The target here is a thioredoxin-dependent peroxiredoxin from a bacterium, and the site on it poses a mixed chemical problem. Greasy side chains (L62, L66, V142, M145, F149, L154, F156) sit among acids (E59, E61, E65, E155). A binder has to cover the first group with nonpolar surface while giving the second hydrogen bonds or positive charge.

Target: MSGGESPRPGAPAPDFRLPSTEGEVSLGEWAGRGKVVLAFYAEDGTPACASELEGFKAEYELIRELGAGVIGISRDGLASHRAFAERAGGFPFPLASDVDLKVGRAYGVDDPDSRRHRRAVFVIGEGGSVLHADTRFQPGSVPAMTAVFEALGLEF

The binder is a nanobody, which reaches its target mainly through three loops, CDR1 to CDR3. Residues are numbered sequentially along each chain shown, not by an antibody scheme.

Starting nanobody: QVQLQESGGGLVQAGGSLRLSCAASGTSGKILVMGWYRQAPGKEREFVAAIGYSGFAPYADSVKGRFTISRDNAKNTVYLQMNSLKPEDTAVYYCAVRPLGSRRRGSGYYWGQGTQVTVSS

The predicted pose of the binder on its target:
């Protein structure tokens, strides 16, 4: 039964607290300050996961200008996250550890075969509702990133 | 104060090409997004293309494959190469920019005065 349906736009985002490279992160606290991009990925250091996070790093100033933050989430522990971030030249946002997949299951992005997160991106609105959900996020896709920015309030 | 200098509009026959330019000055920092919008008589303004500082560049469906947006960050200038022009591309084209820190200024965009593009059949 775990790994149920992902929350849809308009639904409340499942709350969480996780350890991260920047200390404990709380969705409730972050969503109280603005919109939040949640970037789920399977494993530190793989090319696709690195490409996803590098995409958000490249656009980070615009994300911050729109009043939003980014949290990367995988099963990897903090030592792995820190080593990954060091090899990538740093990320301007935290990498959070969901070692038991509880948050992954709450968001419906746990993969029962790999027992890791699927690559997925959610945008959470101020106040905690889901504004956008992409449970098959493709790094480098202009339409995928455009949808994220539209959910963040960038007018096109 | 941010100032936008648009150029490159004009009259062209269908199938022809034009290149629009817009130079921004008076910003205190990076310009995060630069883009083009257009408005035909009697219609609402519509998005054409935008380009982020890092090169992320969405296009309206109606112009994909025909228009190419680019920017020169050293000159704070955005370009729109418009190929295979059609009469329905006839509009006033507006440059729009979003500088770092512009969120405190309402919509976050500064707008040019527009340049006319007319495509005859």
């Amino acid at each position: 039964m775990s790994g149920g349906e992902s929350p849809r736009p308009g639904a409340p985002a499942p709350d969480f607290r996780l350890p991260s490279t920047e200390g404990e992160v709380s969705l409730g606290e972050w969503a109280g300050r603005g919109k939040v991009v949640l970037a789920f990925y399977a494993e530190d250091g793989t090319p696709a996961c690195a490409s996803e996070l590098e995409g958000f790093k490249a656009e980070y100033e615009l994300i911050r200008e729109l009043g939003a933050g980014v949290i990367g989430i995988s099963r990897d522990g903090l030592a792995s996250h820190r080593a990954f971030a060091e090899r990538a030249g740093g990320f301007p946002f935290p990498l959070a550890s969901d070692v038991d997949l509880k948050v992954g299951r709450a968001y419906g992005v746990d993969d029962p075969d790999s027992r890791r997160h699927r690559r997925a991106v959610f945008v959470i609105g101020e106040g905690g509702s889901v504004l956008h959900a992409d449970t098959r996020f493709q790094p480098g896709s202009v339409p995928a990133m455009t949808a994220v920015f539209e959910a963040l309030g960038l007018e096109f | 104060q941010v100032q936008l200098q648009e150029s490159g509009g004009g009259l062209v026959q269908a199938g022809g090409s034009l290149r629009l330019s817009c130079a921004a000055s008076g910003t205190s920092g990076k310009i995060l997004v630069m883009g083009w919008y257009r408005q035909a008589p009697g219609k609402e303004r519509e998005f054409v293309a935008a380009i982020g500082y890092s090169g992320f560049a969405p296009y309206a469906d109606s112009v994909k494959g025909r228009f190419t947006i680019s920017r020169d960050n050293a000159k704070n200038t955005v370009y729109l190469q418009m190929n295979s022009l059609k009469p329905e591309d006839t509009a006033v084209y507006y440059c729009a920019v979003r500088p770092l820190g512009s969120r405190r200024r309402g919509s976050g965009y500064y707008w040019g005065q527009g340049t006319q593009v007319t495509v005859s059949s």

In the starting model, the binder's K30 and L32 (CDR1) meet the target's E61 and L62, F56 (CDR2) lies on V142, M145, T146 and F149, and the backbone of G101 and S102 (CDR3) hydrogen-bonds to E65. The structures and the effects on binding below all come from a prediction model and its scoring of the interface; nothing was measured. Each candidate is compared with the template, the best design so far.

The first candidate carries S54G/A57T, two neighboring replacements in CDR2. It ranks better than the starting design and becomes the template. S54 touches the target's A58 and hydrogen-bonds to E59. With G54, the backbone of residues 54, 55 and 56 hydrogen-bonds to E59 instead, perhaps because glycine has no side chain to hold the loop off. Position 57 only grazes V142 before and after, but the two replacements are not separated.

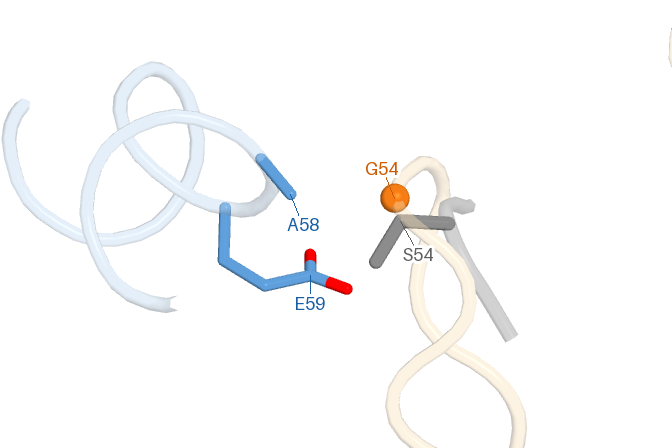
S54G in close-up, with the old side chain in gray, the new one in orange and the target's A58 and E59 in blue. Throughout, dashed lines are the polar contacts of just the one model drawn; some don't hold up in repeat predictions, and the text doesn't count them.

Next comes L32K/G101N, one replacement in CDR1 and one in CDR3. The pair is predicted to weaken binding greatly, so the template stays. In the template, L32 lies against the target's E61, L62 and E65, and G101 offers a backbone hydrogen bond to E65. The model finds no reliable placement for the new pair, so there are no new contacts to interpret. Lysine's charge may suit L62 poorly, but the blame cannot be divided.

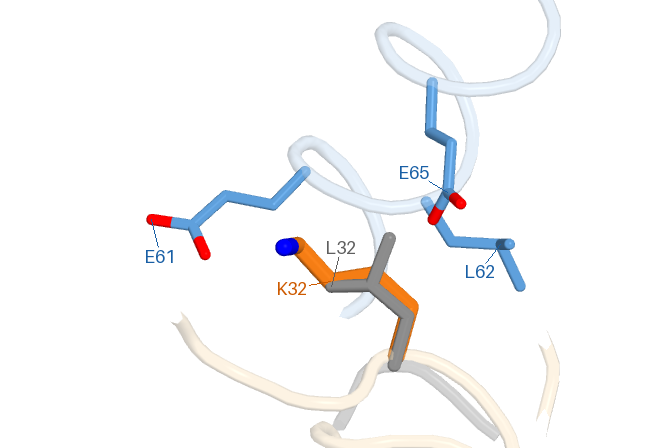
L32K in close-up, with the target's E61, L62 and E65.

L32I/Y53F changes CDR1 and CDR2 together. This candidate ranks far worse, and the template is kept. I32 still covers the target's L62 and E65 but loses E61, while position 53 stays at the fringe, with F53 grazing E59 and E61. Isoleucine is as greasy as leucine but differently branched, so shape may matter here. The lost contact alone looks too small to account for so large a drop.

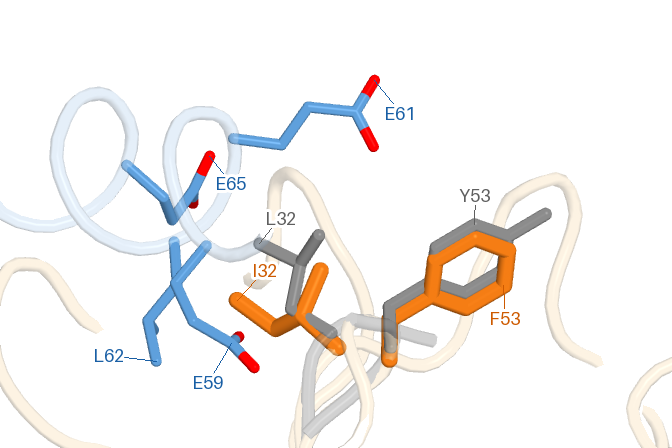
L32I and Y53F in close-up, with the target's E59, E61, L62 and E65.

G54S/R103Y puts serine back at position 54 in CDR2 and places tyrosine in CDR3. The candidate is expected to reduce affinity and is not carried forward. S54 recovers its contact with the target's A58 and its hydrogen bond to E59, but the backbone hydrogen bonds from 54, 55 and 56 to E59 disappear. Y103 gains a backbone hydrogen bond to E65, where R103 only grazes that residue. The lost backbone bonds may outweigh the gains, though either replacement could be responsible.

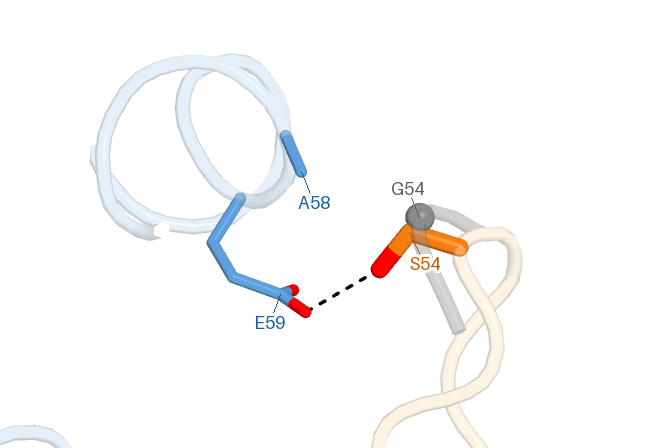
G54S in close-up, with the target's A58 and E59.

R98Y is a single replacement in CDR3. It is predicted to strengthen binding, and Y98 joins the template. R98 merely brushes the target's L62, E65, L66 and L154, whereas Y98 lies firmly against E65 and L154. Nearby, the binder's R103 now packs against E65 and L66, and Y109 against L154. An aromatic ring probably suits this partly greasy patch better than a charged, flexible chain.

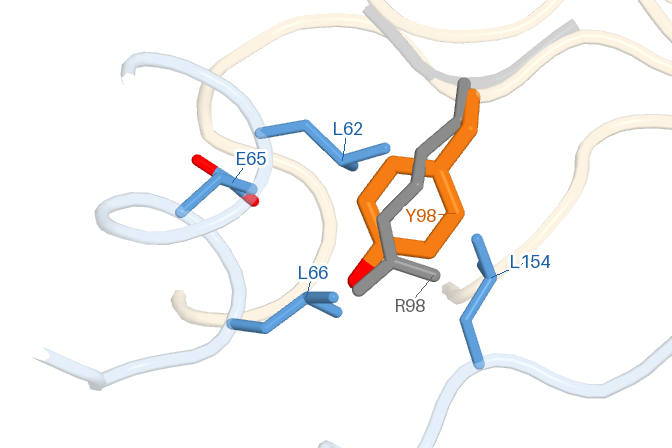
R98Y in close-up, with the target's L62, E65, L66 and L154.

L32V/G52K pairs a CDR1 replacement with one in CDR2. It is predicted to destabilize the complex severely, and the template stands. L32 covers the target's E61, L62 and E65; G52 only grazes E59. The model cannot settle on a pose for the new pair, so its contacts explain nothing directly. Valine is shorter than leucine and may fill less of the space over L62, but the effect of lysine at 52 is not separated from it.

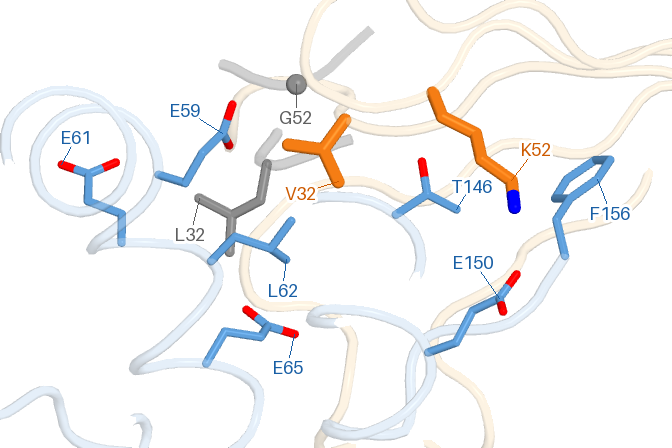
L32V and G52K in close-up, with target residues including E59, E61, L62, E65 and F156.

L100Y replaces a leucine in CDR3. Its predicted binding is about the same as the template's, so it is not adopted. L100 rests against the target's E65, and Y100 only grazes it. Losing that contact costs little, which suggests that position 100 sits at the edge of the interface.

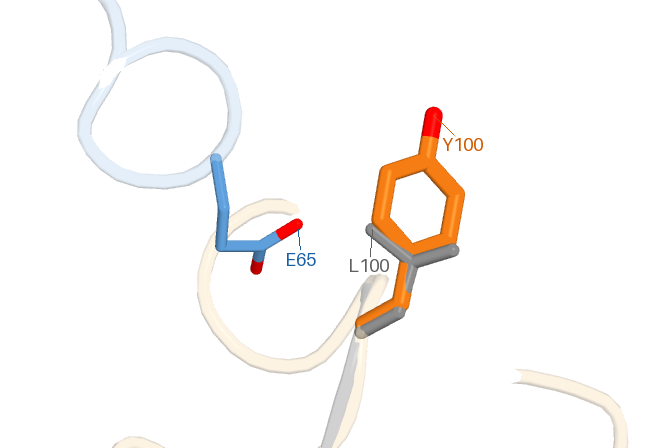
L100Y in close-up, with the target's E65.

Y98R/R103L makes two replacements in CDR3, the first restoring the original arginine. The candidate ranks worse, and the template is unchanged. R98 keeps the target's L154 but loses E65. L103 still packs against E65 and L66 without the backbone hydrogen bond to E65 made at R103. The binder's S102 loses its backbone bond to E65, and Y109 loses its contacts with L154 and E155. A new salt bridge from the binder's R104 to E65 does not make up for this. Losing the ring at 98 is a likely contributor, since R98Y alone helps.

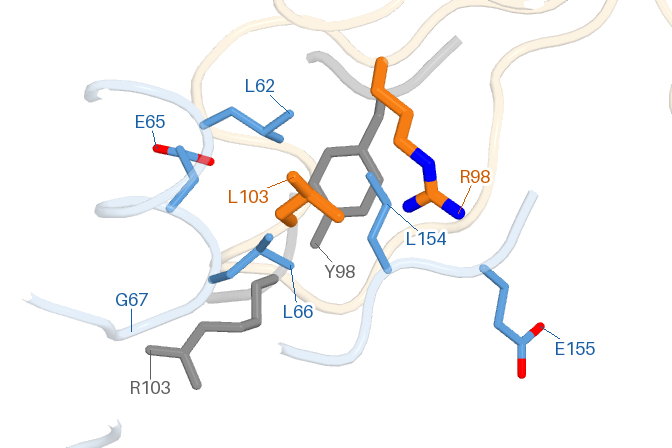
Y98R and R103L in close-up, with target residues including L62, E65, L66, L154 and E155.

L32M/F56H replaces one greasy residue in CDR1 and another in CDR2. It is expected to reduce affinity, and neither replacement is kept. M32 holds the target's E61 and L62 but loses E65. H56 keeps most of F56's neighbors and adds a hydrogen bond to T146, yet gives up packing on E59 and F156. The backbone bonds from the binder's G54 and G55 to E59 go too. Histidine is more polar than phenylalanine, which may suit this greasy pocket less, but the two effects are mixed.

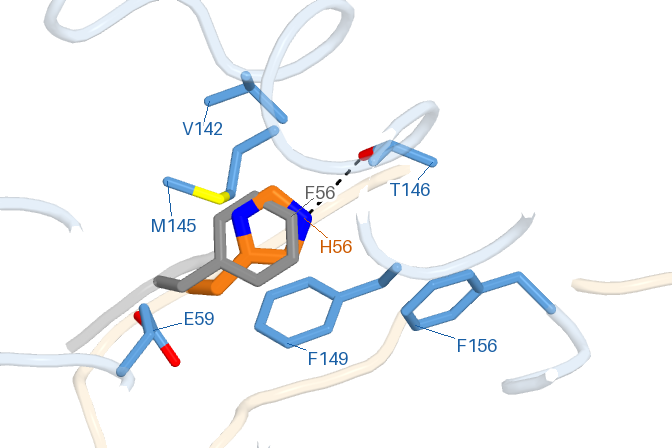
F56H in close-up, with the target's E59, V142, M145, T146, F149 and F156.

G54F/R103L combines a CDR2 replacement with one in CDR3. Binding is predicted to weaken greatly, so the template remains. L103 keeps the contacts R103 makes with the target's E65 and L66, including the backbone hydrogen bond. F54 only grazes A58 and E59, and the backbone bonds from 54, 55 and 56 to E59 are lost. Phenylalanine's bulk may disturb the loop, but the contacts do not fully explain the size of the drop.

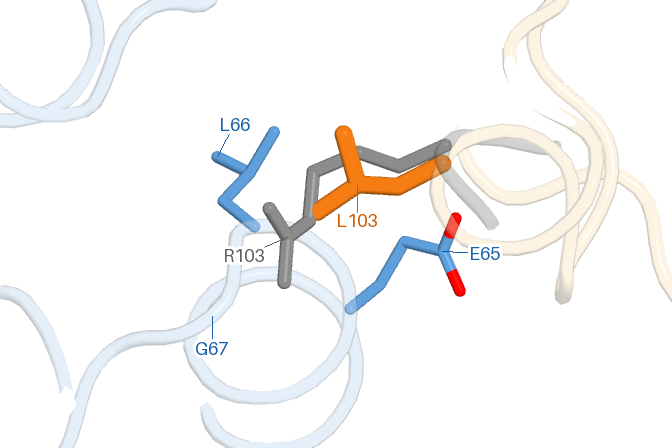
R103L in close-up, with the target's E65, L66 and G67.

L100E puts an acid at position 100 in CDR3. The candidate ranks about level with the template, which stays in place. L100's packing on the target's E65 is gone, and E100 now lies close to E61, which carries the same negative charge. Some repulsion would be expected, but the prediction shows no clear penalty, perhaps because the side chain can stay largely in water.

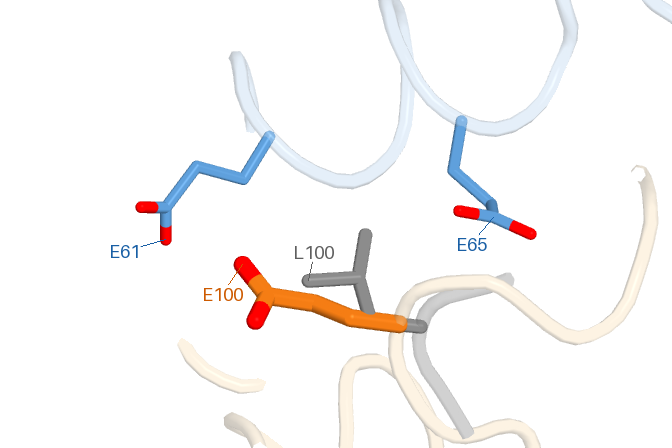
L100E in close-up, with the target's E61 and E65.

L32Y/G101H changes CDR1 and CDR3. It ranks far worse, and the template is retained. Y32 still touches the target's E61, L62 and E65, so those contacts alone do not reveal the problem. H101 has no steady contact with the target, and the backbone hydrogen bonds from 101 and 103 to E65 are lost, along with packing by the binder's K30 and Y98. The larger side chains may force the loops to shift, though which one matters more is unknown.

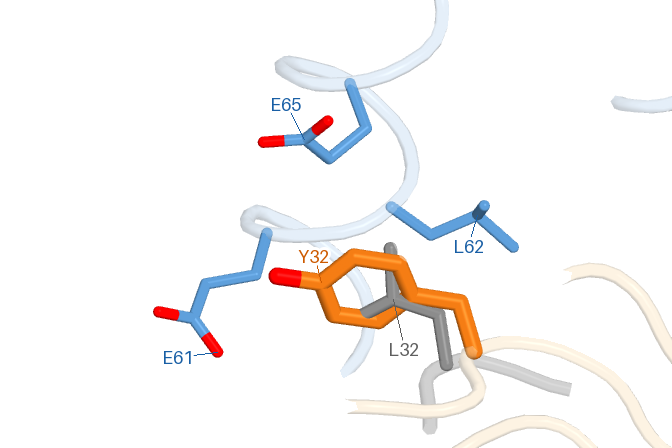
L32Y in close-up, with the target's E61, L62 and E65.

Y98F/L100I makes two conservative replacements in CDR3. Predicted binding is about unchanged, and the template carries on. F98 covers the target's L62, E65 and L66 but gives up L154, while I100 only grazes E61 and E65. The binder's R103 also loses L66. Phenylalanine keeps the aromatic ring without tyrosine's hydroxyl, so the ring may be what counts at 98.

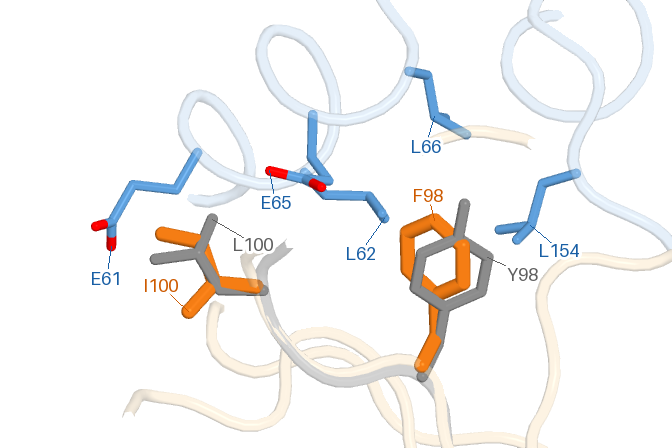
Y98F and L100I in close-up, with the target's E61, L62, E65, L66 and L154.

R104K swaps one positive residue for another in CDR3. No real change in affinity is expected, and the template keeps R104. Both side chains only graze the target's E65, and the charge is the same, so a flat result makes sense.

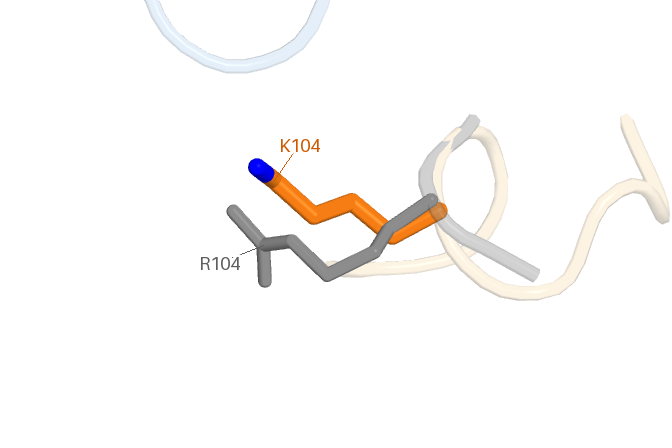
R104K in close-up, with no target residue near enough to be drawn.

G54H returns to position 54 in CDR2, this time alone. It ranks about the same as the template and is not adopted. H54 grazes the target's A58 and E59, and the backbone hydrogen bonds from 54, 55 and 56 to E59 vanish. The binder's Y109 gains contact with E155, which may compensate. Those backbone bonds therefore cannot be essential by themselves.

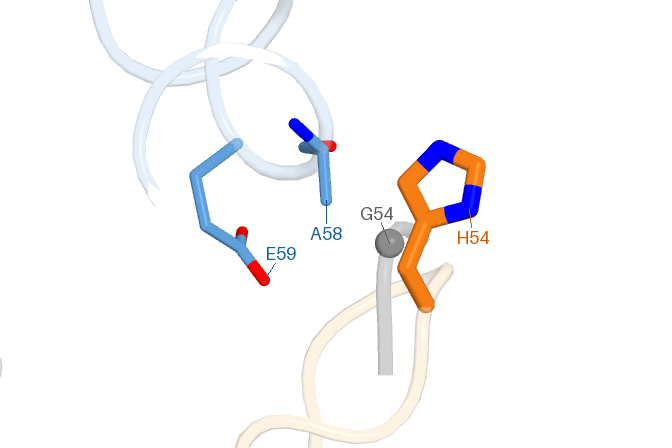
G54H in close-up, with the target's A58 and E59.

G52F/L100E adds a large ring in CDR2 and an acid in CDR3. The candidate is predicted to strengthen binding and becomes the template. G52 barely reaches the target's E59, whereas F52 covers E59, L62, F149, L154 and F156. The binder's R45 also gains a salt bridge with E155. E100 again sits near the like-charged E61. Because L100E alone changes little, most of the gain probably comes from F52 burying greasy surface.

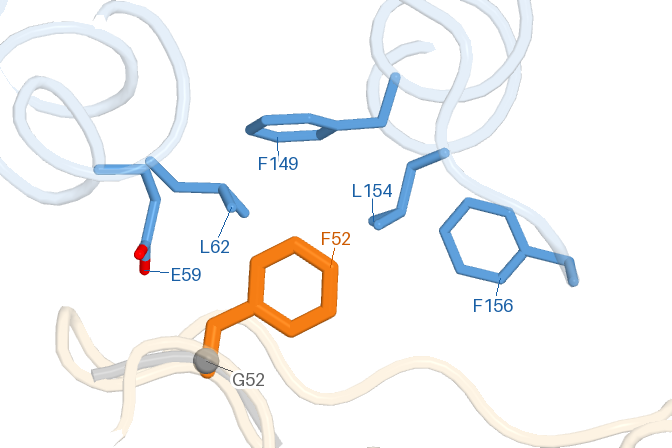
G52F in close-up, with the target's E59, L62, F149, L154 and F156.

E100S removes the acid at position 100 in CDR3. Predicted binding is about the same, so E100 stays in the template. S100 only grazes the target's E61 and E65, and the binder's K30 loses its packing on E61. Removing a nearby like charge brings no clear benefit, again as expected for a position at the edge.

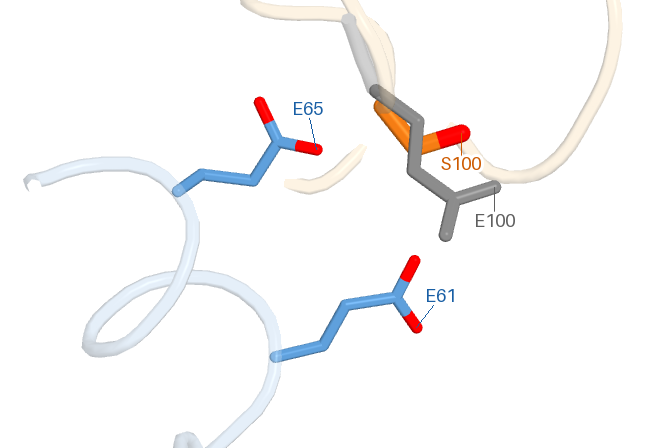
E100S in close-up, with the target's E61 and E65.

F56D/Y109G strips an aromatic ring from CDR2 and another from CDR3. The pair is predicted to destabilize the complex severely, and the template is kept. F56 packs on the target's E59, V142, M145 and T146; D56 instead brings a negative charge close to E59. Y109 touches L154 and E155 and hydrogen-bonds to the backbone of E155, but G109 makes no steady contact. Lost greasy surface and added repulsion both fit the result, but their shares are unknown.

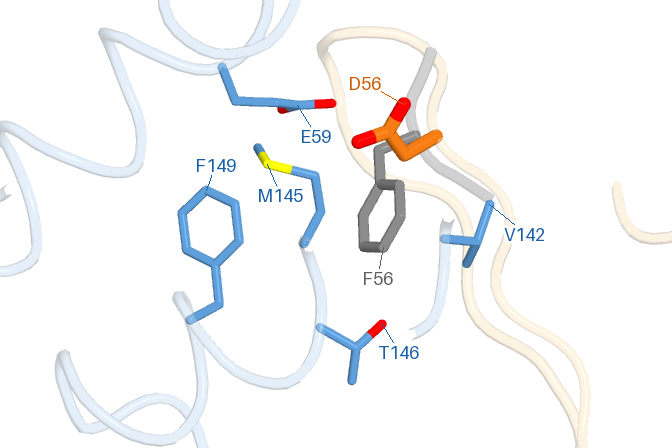
F56D in close-up, with the target's E59, V142, M145, T146 and F149.

The best design overall is therefore the one that entered with G52F/L100E. It carries G52F, S54G, A57T, R98Y and L100E, and is predicted to bind far more strongly than the starting nanobody.

Final nanobody: QVQLQESGGGLVQAGGSLRLSCAASGTSGKILVMGWYRQAPGKEREFVAAIFYGGFTPYADSVKGRFTISRDNAKNTVYLQMNSLKPEDTAVYYCAVYPEGSRRRGSGYYWGQGTQVTVSS

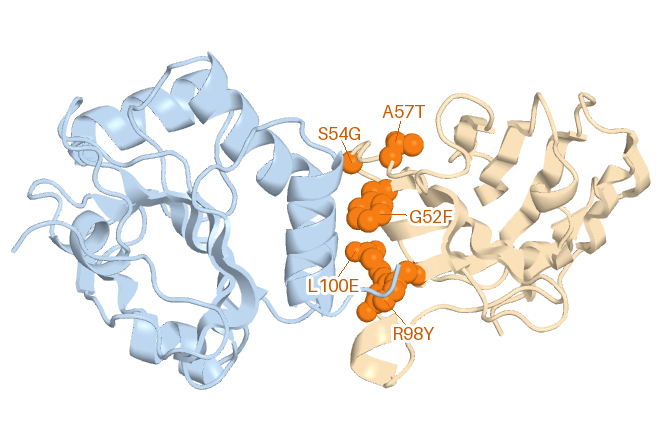
The whole final complex, with the target in pale blue, the binder in pale orange and the side chains that differ from the start as orange spheres.

For this target, the predictions favor a binder that lays nonpolar and aromatic side chains over the greasy surface and meets the surrounding acids with backbone hydrogen bonds or positive charge. Phenylalanine at 52 and an aromatic residue at 98 have the clearest support; tyrosine and phenylalanine look similar at 98, while arginine ranks worse there. Phenylalanine at 56 and tyrosine at 109 also appear valuable, though their replacements were tested only in combination.

Leucine is the safest choice at 32: lysine, isoleucine, valine, methionine and tyrosine all appear in weaker candidates, but always beside another replacement. The same caution applies to glycine at 101, where asparagine and histidine do badly in company, and to arginine at 103. At 54, glycine and histidine rank alike, while serine and phenylalanine appear only in weaker pairs. Positions 100 and 104 tolerate the replacements tried and offer little leverage.

K30 and R45 form modelled salt bridges with the target's E61 and E155, so keeping them is sensible, though neither was tested. What to avoid is replacing the central greasy residues with polar or charged ones, especially an acid near E59, and assuming that a new contact, even a salt bridge, makes up for those lost elsewhere.